# Nanobody substitutions against a fatty acid-binding protein-like target from Comatulida

Target (possibly one domain of the protein): MAKVNLSGRYVLDKSENFEAFLKALNVGIIHRKMAGKVTPTVEIEQNGDTIVIKTSTTLKNQHQKFKIGEEFMSNITWGERDSRVRAYWEGERLVISPVEDDEDLPTITREIIDGKLVLTQQIRNVVAKRYFVSC

Starting nanobody (numbered sequentially along the chain, as is the target): DVQLVESGGGVVQPGGSLRLSCVASGYTFFIYVRGWYRQAPGKEREKVAHIYSNGNTYYADSAKGRFTISRDESKNTVYLQMNSLRPEDTAAYYCRAREIILGGDYWGQGTLVTVSS

The two are predicted to dock like this:
């Protein structure tokens, strides 16, 4: 059972340690700087255990739909390929993590803190946070 | 809006060499990793070699010491030099690229490599 409703429309406000996360993914410095300038808008529709996440940028749009507990293929973890992942709740955090135990595949969490949607991206010991405000 | 086209496959004897090429076209500026996968009949697709935008490379154990990945940025081309080929290297070889904006993948159509006497 979901302990929080993530539904809403959000825009990226700031990021912490995102360049380090991208560096851990072997992203070169030019691409890291360009990715850091992208300001996505995220729309989340949460209906029970079904979650739809739509991410929009001026360059590309992305649509993901999944159910809690169900495995799905996703590029949302930003690894070198799509990963088989599963979504689940850890308290009030939505966790999306690889089914395979592979330290080279990132884990994503989403939670509401002080009215902001906080996206946490982790690979090995590198943790990035991206803060989205309601719009 | 990125297309990948492989070439260089063919039939070669054990111990021989082939060089695969993968030309990218379209909106390639945001591609941060390019590489090669292969799939032998009846087997799952497996990683072979990748080159990342920071210059780092990855090689599967089966490829180390025999295969070399390289790139020519001016031609938007990535190469796989395959030396000391063995029958177990027989597979369809696929070029793959991933973009940094939203993590999308692009795949080529594949090129067939056959290693036999």
């Amino acid at each position: 059972m979901a302990k929080v409703n993530l539904s809403g429309r959000y825009v990226l406000d700031k990021s912490e340690n995102f360049e380090a996360f991208l560096k851990a993914l072997n992203v070169g410095i030019i691409h890291r700087k360009m990715a850091g300038k992208v300001t996505p808008t995220v729309e989340i529709e949460q209906n029970g255990d079904t979650i739809v996440i739509k991410t929009s940028t001026t360059l590309k749009n992305q649509h993901q739909k999944f159910k809690i507990g169900e495995e799905f293929m996703s590029n949302i973890t930003w690894g070198e390929r799509d990963s088989r992942v599963r979504a689940y709740w850890e308290g009030e955090r939505l966790v999306i993590s690889p089914v395979e135990d592979d330290e080279d595949l990132p884990t994503i969490t989403r939670e509401i803190i002080d009215g902001k949607l906080v996206l946490t991206q982790q690979i090995r010991n590198v943790v990035a946070k991206r803060y989205f405000v309601s719009c | 809006d990125v297309q990948l086209v492989e070439s260089g496959g063919g039939v070669v004897q054990p111990g021989g060499s082939l060089r695969l090429s993968c030309v990218a076209s379209g909106y390639t500026f945001f591609i941060y990793v390019r590489g090669w996968y292969r799939q032998a009949p009846g087997k799952e697709r497996e990683k072979v070699a990748h080159i990342y935008s920071n210059g780092n490379t990855y090689y599967a154990d089966s490829a180390k010491g025999r295969f070399t990945i390289s790139r020519d940025e001016s031609k938007n081309t990535v190469y796989l030099q395959m030396n000391s080929l063995r029958p177990e290297d027989t597979a369809a070889y696929y070029c793959r690229a991933r973009e940094i904006i939203l993590g999308g993948d692009y795949w080529g159509q594949g090129t067939l490599v056959t290693v036999s006497s």

All structures and binding effects here were model predictions, and experiments might show otherwise.

## Trial 1: F30M, Y32V, I100V and L102Y

With the starting design as the first incumbent, F30M, Y32V, I100V and L102Y together sharply lowered predicted affinity. In CDR1, F30 had rested against target M34 and L59, while Y32 had contacted target V27 and hydrogen-bonded to the backbone of target W78. In CDR3, I100 had met target V27 and H31, and L102 had lain along target T55 and K60 to Q62. The variant could not be placed reliably, and no single substitution could be blamed.

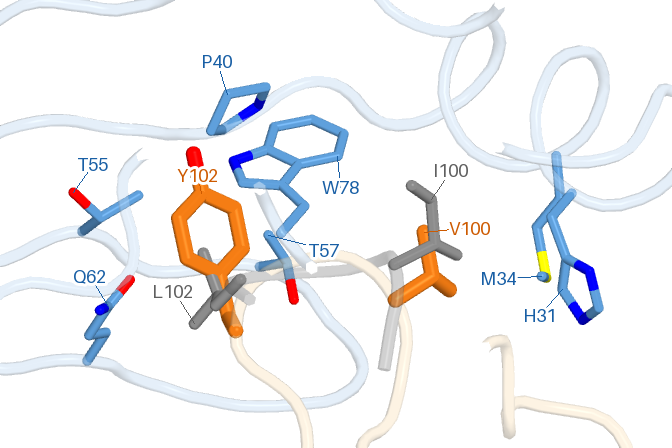
L102Y and I100V near target H31, M34, T55, Q62 and W78, with old side chains in gray, new ones in orange and target residues in blue. The close-ups each come from a single predicted structure, whose polar contacts are dashed; a bond that most other predictions lack is treated as absent in the text.

## Trial 2: R98D

What R98D did to predicted binding, relative to the incumbent, was reduce it greatly. In CDR3, R98 had formed a salt bridge with target D82 and hydrogen bonds to the backbone of target G79 and R81. No dependable binding mode emerged for the variant. Aspartate cannot donate those hydrogen bonds, and it probably brought repulsion to a loop carrying target E80 and D82.

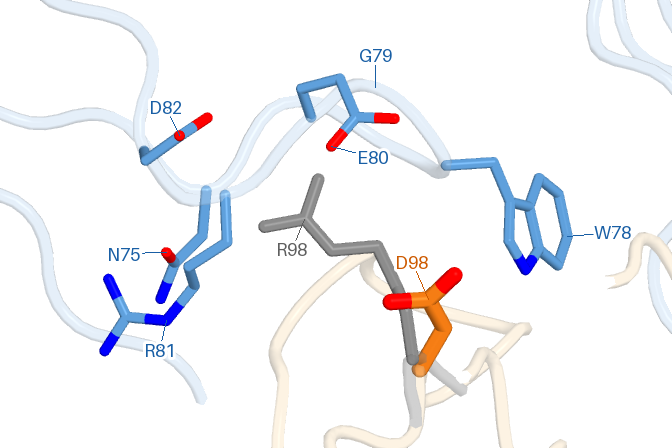
R98D with target N75 and the stretch from W78 to D82.

## Trial 3: Y52K

With Y52K made, the nanobody was predicted to bind much worse. The CDR2 tyrosine had leaned against target N26 and E80 and hydrogen-bonded to the latter. Lysine might have paired with that glutamate, yet the modelled complex was left uncertain, suggesting that positive charge could not replace the ring and its hydroxyl.

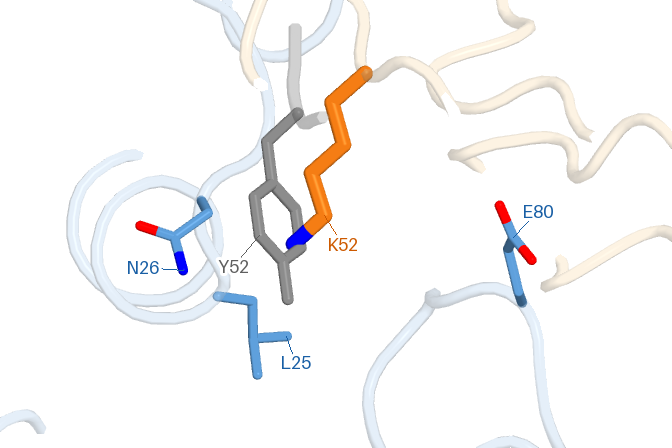
Y52K with target L25, N26 and E80.

## Trial 4: Y32M

Against the incumbent, Y32M lowered computed affinity steeply. The variant had no well-defined position on the target. Methionine could offer a nonpolar surface to target V27, but lacked tyrosine's rigid ring and its ability to hydrogen-bond to the backbone of target W78. Hydrophobicity alone seemed insufficient here.

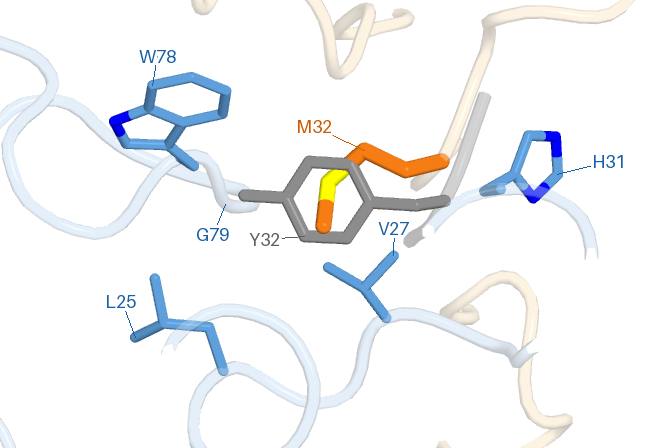
Y32M with target V27, H31, W78 and G79.

## Trial 5: D105S

The effect of D105S on predicted binding was to improve it. In CDR3, D105 had sat close to the like charge of target D82. Serine made no persistent contact, so the benefit probably came from relieving repulsion. Nanobody I100 also gained packing against target L22 and A35. D105S was carried forward into the new incumbent.

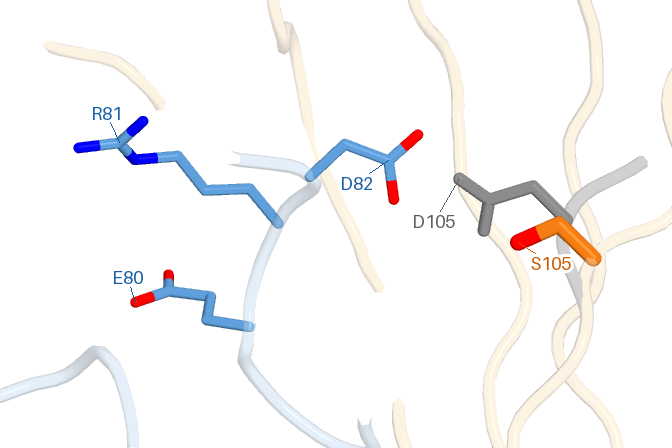
D105S with target E80, R81 and D82.

## Trial 6: G104P

Once G104P was introduced, the nanobody was expected to bind far worse. This CDR3 glycine had only grazed target Q62 and N75, so lost contacts hardly explained why the variant could not be positioned with confidence. Proline restricts the backbone and removes an amide hydrogen, which may have disturbed the loop's shape.

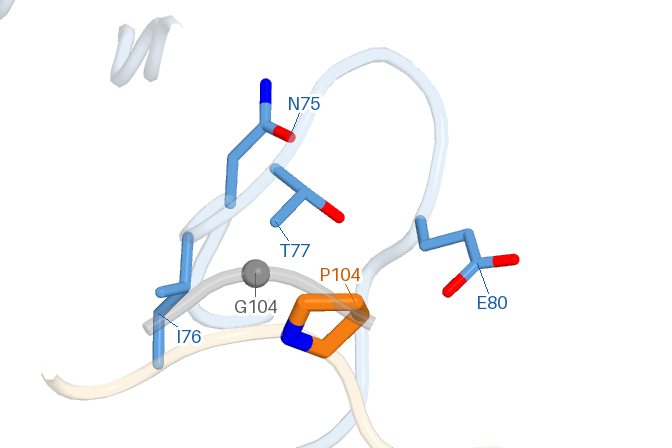
G104P with target N75, I76, T77 and E80.

## Trial 7: I31T

Taking the incumbent as the baseline, I31T lowered predicted affinity. Both isoleucine and threonine at this CDR1 position hydrogen-bonded through their backbone to target H31, so the contacts did not explain the decline.

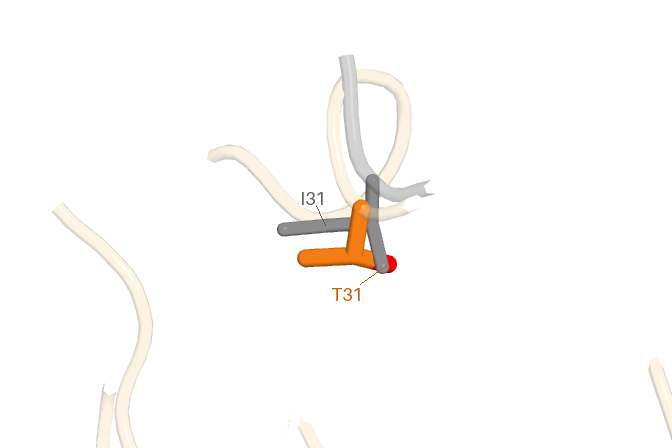
I31T, with no target residue close enough to be drawn.

## Trial 8: L102R and Y106K

What L102R and Y106K did to modelled binding was weaken it severely. Nanobody L102 had fitted against target T55, T57 and K60 to Q62, with a backbone hydrogen bond to Q62, and nanobody Y106 had hydrogen-bonded to target K60. No reliable complex was obtained. Adding positive charges near that lysine was plausibly unfavorable, though the substitutions were not tested separately.

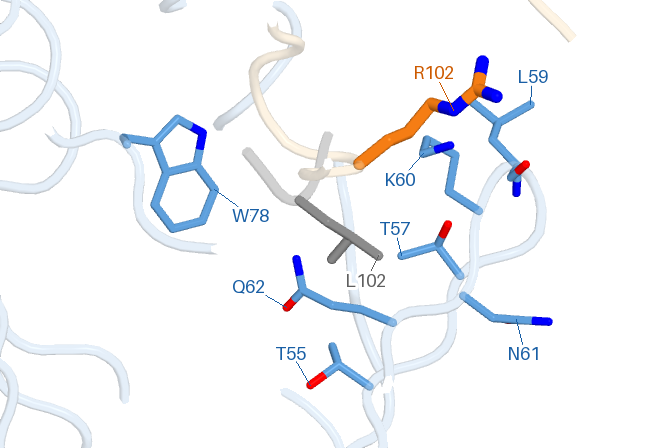
L102R, laid onto the earlier design's pose, with target T55, T57, K60, N61 and Q62.

## Trial 9: Y58N and G103H

With Y58N and G103H made, the nanobody was predicted to bind better. CDR2 position 58 only brushed target E80, before and after. In CDR3, G103 had been loosely associated with target N75 to W78, whereas H103 lay against W78 and made a backbone hydrogen bond to N75.

Nanobody N54 gained contact with target G28, while Y32 and I100 lost contacts with target W78, and I100 also left target L22. The histidine offered the more visible explanation, but its effect was not isolated. Both substitutions joined the incumbent.

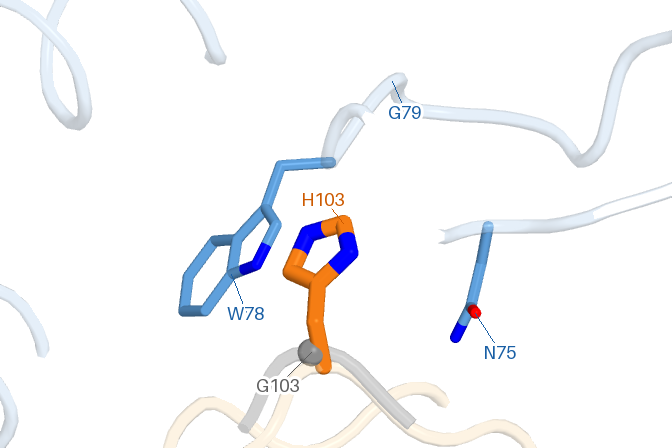
G103H with target N75, W78 and G79.

## Trial 10: Y52K and G104M

Compared with the incumbent, Y52K and G104M lowered predicted affinity by a wide margin. Nanobody Y52 had contacted target N26 and hydrogen-bonded to target E80, while nanobody G104 had scarcely reached target N75. The variant's placement was unresolved. Y52K had already been very damaging alone, so little could be learned about the methionine.

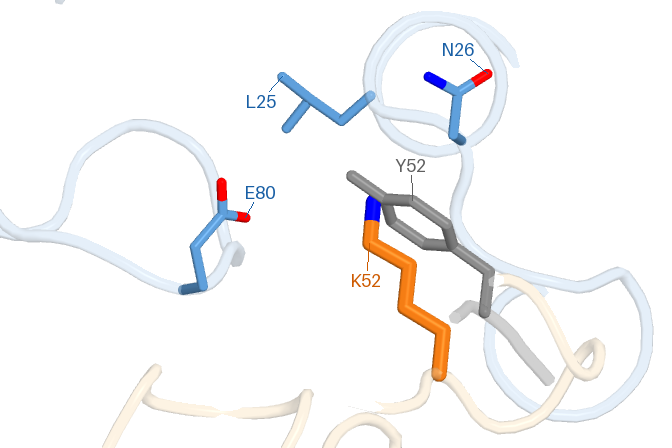
Y52K with target L25, N26 and E80.

## Trial 11: Y32V and H50R

The effect of Y32V and H50R on computed binding was a large reduction. Nanobody position 32 kept its contact with target H31 but traded target V27 for W78. In CDR2, R50 retained the histidine's packing against target E80, adding a salt bridge to it and a hydrogen bond to the backbone of target G79.

Nanobody N54 gained hydrogen bonds to target N26, but Y52 lost its bond to target E80 and D1 its salt bridge with target K60. The arginine may have competed with Y52 for the glutamate, although losing Y32 could also have accounted for the result.

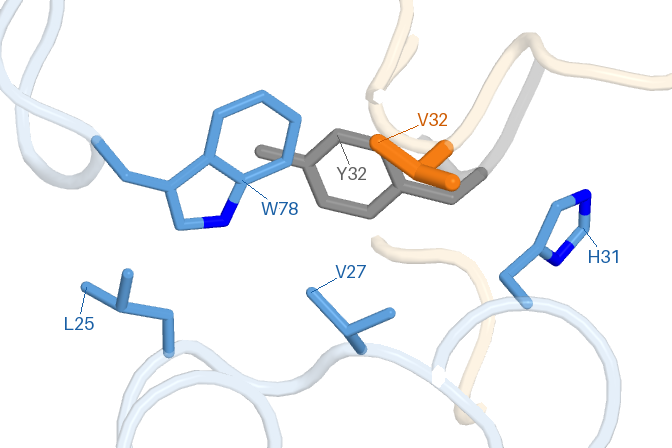
Y32V with target L25, V27, H31 and W78.

## Trial 12: I100F

When I100F was made, the nanobody was predicted to bind much worse. The isoleucine had nestled among target V27, H31, M34 and A35, and phenylalanine kept only H31 and A35. The nanobody shifted on the target. Its S53 and N54 gained hydrogen bonds, but I31 and Y32 lost their contacts with target H31, and K47 lost its salt bridge with target E80. The larger ring apparently did not fit with the rest of this incumbent unchanged.

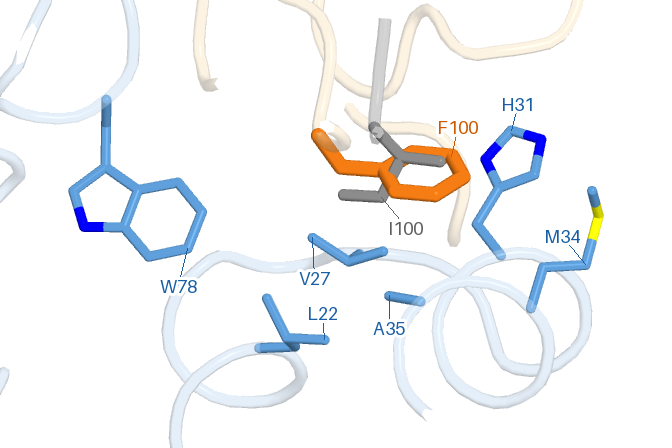
I100F with target L22, V27, H31, M34 and A35.

## Trial 13: Y32D

Relative to the incumbent, Y32D lowered predicted affinity. Aspartate still touched target H31 but no longer reached target V27. Framework E44 gained a salt bridge with target R84, while D1 lost its own with target K60. The shorter side chain probably left V27 less covered, though the contacts did not explain why the penalty was milder than that of Y32M earlier.

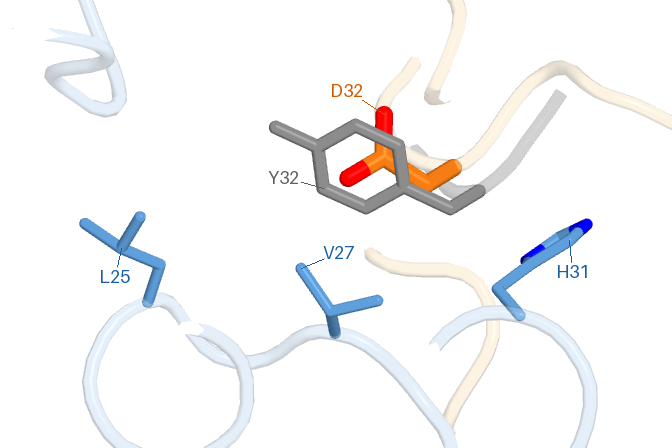
Y32D with target L25, V27 and H31.

## Trial 14: Y52N and I100F

What Y52N and I100F did to predicted binding was reduce it heavily. The pair removed the tyrosine that linked target N26 and E80 and enlarged the side chain facing target V27, H31, M34 and A35. No trustworthy arrangement was found. Asparagine did not rescue I100F, but its own cost could not be separated out.

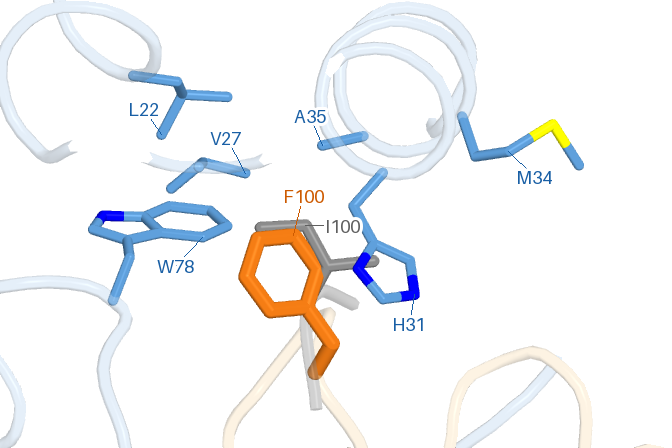
I100F with target L22, V27, H31, M34 and A35.

## Trial 15: Y32N and H103Y

With Y32N and H103Y in place, the nanobody was expected to bind far worse. Its N32 hydrogen-bonded to target H31 but gave up the tyrosine's packing against V27 and H31. Its Y103 preserved the histidine's contacts, added packing against target Q62 and N75, and hydrogen-bonded to target W78. Meanwhile nanobody I31 and S53 lost hydrogen bonds to target H31. Earlier results made position 32 the likelier cause, but neither substitution was tried alone.

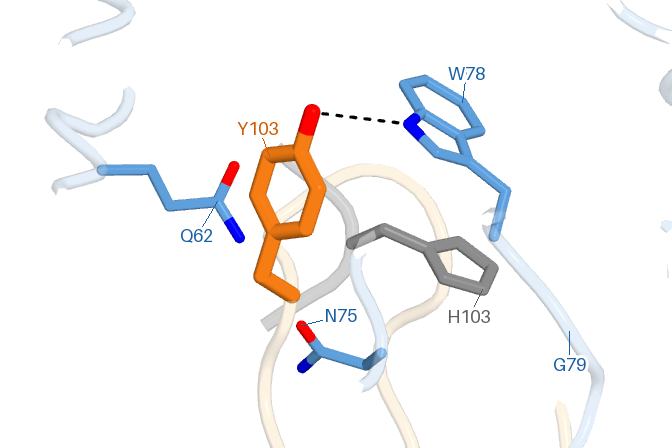
H103Y with target Q62, N75, W78 and G79.

## Trial 16: F29S and N58R

With the incumbent as the baseline, F29S and N58R greatly lowered modelled affinity. In CDR1, S29 kept the backbone hydrogen bond to target H31 but lost the phenylalanine's contact with target M34. Nanobody position 58, previously at the fringe of target E80, formed a salt bridge with target D104. The lost nonpolar packing may have outweighed the new charge pair, though the arginine could itself have contributed to the decline.

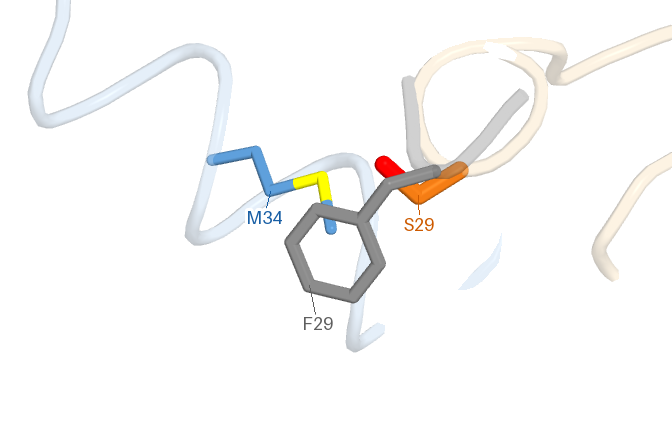
F29S with target M34.

## Trial 17: N54T, N56D, I100F and G104N

The effect of N54T, N56D, I100F and G104N on predicted binding was to improve it, and all were carried into the incumbent. In CDR2, T54 exchanged contact with target G28 for a hydrogen bond to target N26. D56 also hydrogen-bonded to N26 and sat against it, where asparagine had made only glancing contact.

In CDR3, F100 contacted target H31, M34 and A35, giving up V27. N104 hydrogen-bonded to target Q62 and the backbone of target N61, which glycine had not done. Nanobody F30 moved from target M34 to K60, and framework E44 and K47 gained packing against target M73 and R81, respectively.

Since I100F alone had been strongly unfavorable, the new polar contacts may have accommodated the ring or simply outweighed its cost. No individual substitution could take the credit.

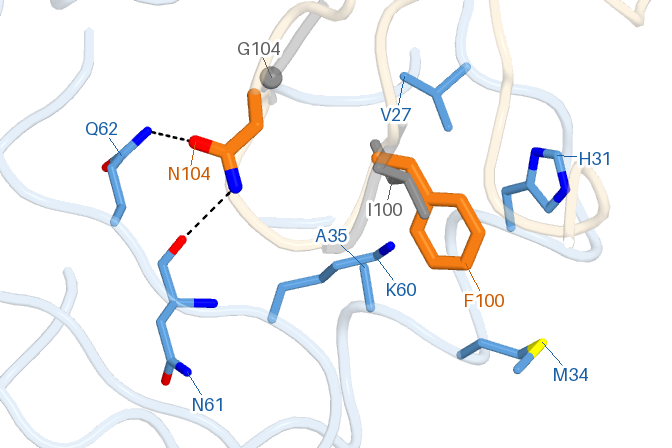
I100F and G104N with target H31, M34, A35, N61 and Q62.

## Trial 18: F100E

With F100E made, the nanobody was predicted to bind much worse. The phenylalanine had covered target H31, M34 and A35, and the variant had no convincing placement. Burying a carboxylate against this largely nonpolar helical surface was probably costly.

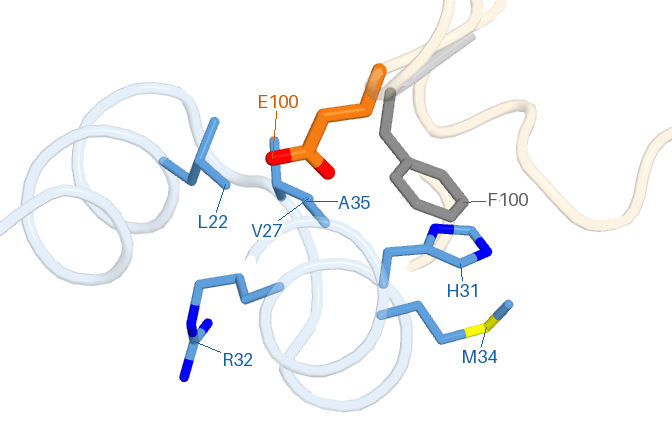
F100E, laid onto the earlier design's pose, with target V27, H31, M34 and A35.

## The best design

The overall best came from trial 17 and carried N54T, N56D, Y58N, I100F, G103H, G104N and D105S. It was predicted to bind far better than the starting nanobody, with a confidently modelled interface.

Final sequence: DVQLVESGGGVVQPGGSLRLSCVASGYTFFIYVRGWYRQAPGKEREKVAHIYSTGDTNYADSAKGRFTISRDESKNTVYLQMNSLRPEDTAAYYCRAREFILHNSYWGQGTLVTVSS

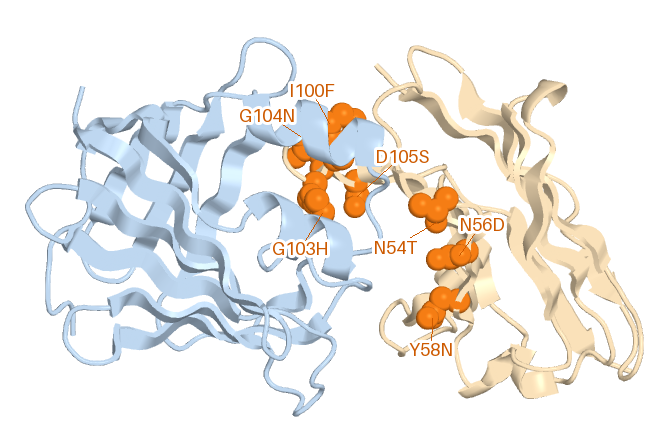
The whole final complex, with the target in pale blue, the nanobody in pale orange and side chains that differ from the start as orange spheres.

## What the predictions favored

At the target's helical surface, the predictions favored nonpolar or aromatic side chains: nanobody F29 against target H31 and M34, Y32 against target V27, and position 100 against target H31, M34 and A35. Every variant that replaced Y32 fared worse. Position 100 accepted isoleucine, or phenylalanine only alongside the other trial 17 substitutions.

Around target T55 to Q62, the best design kept hydrophobic F30, I101 and L102, with hydrogen bonds from N104 and Y106 and a salt bridge from D1. Nanobody H103 lay against target L25 and W78. These roles rested on modelled contacts and combined substitutions, so they were less firmly established.

At the target's acidic loop, the predictions favored R98 opposite target D82, Y52 hydrogen-bonded to target E80, and a small neutral residue at nanobody position 105, where serine finally hydrogen-bonded to target N75. Framework K47 and E44 paired with target E80 and R84. Short polar side chains at nanobody positions 54 and 56 suited target N26.

The predictions disfavored acidic residues at nanobody positions 98, 100 and 105, lysine at 52, proline at 104 and threonine at 31. Variants that gained a salt bridge while giving up an aromatic contact also fared worse than their incumbents.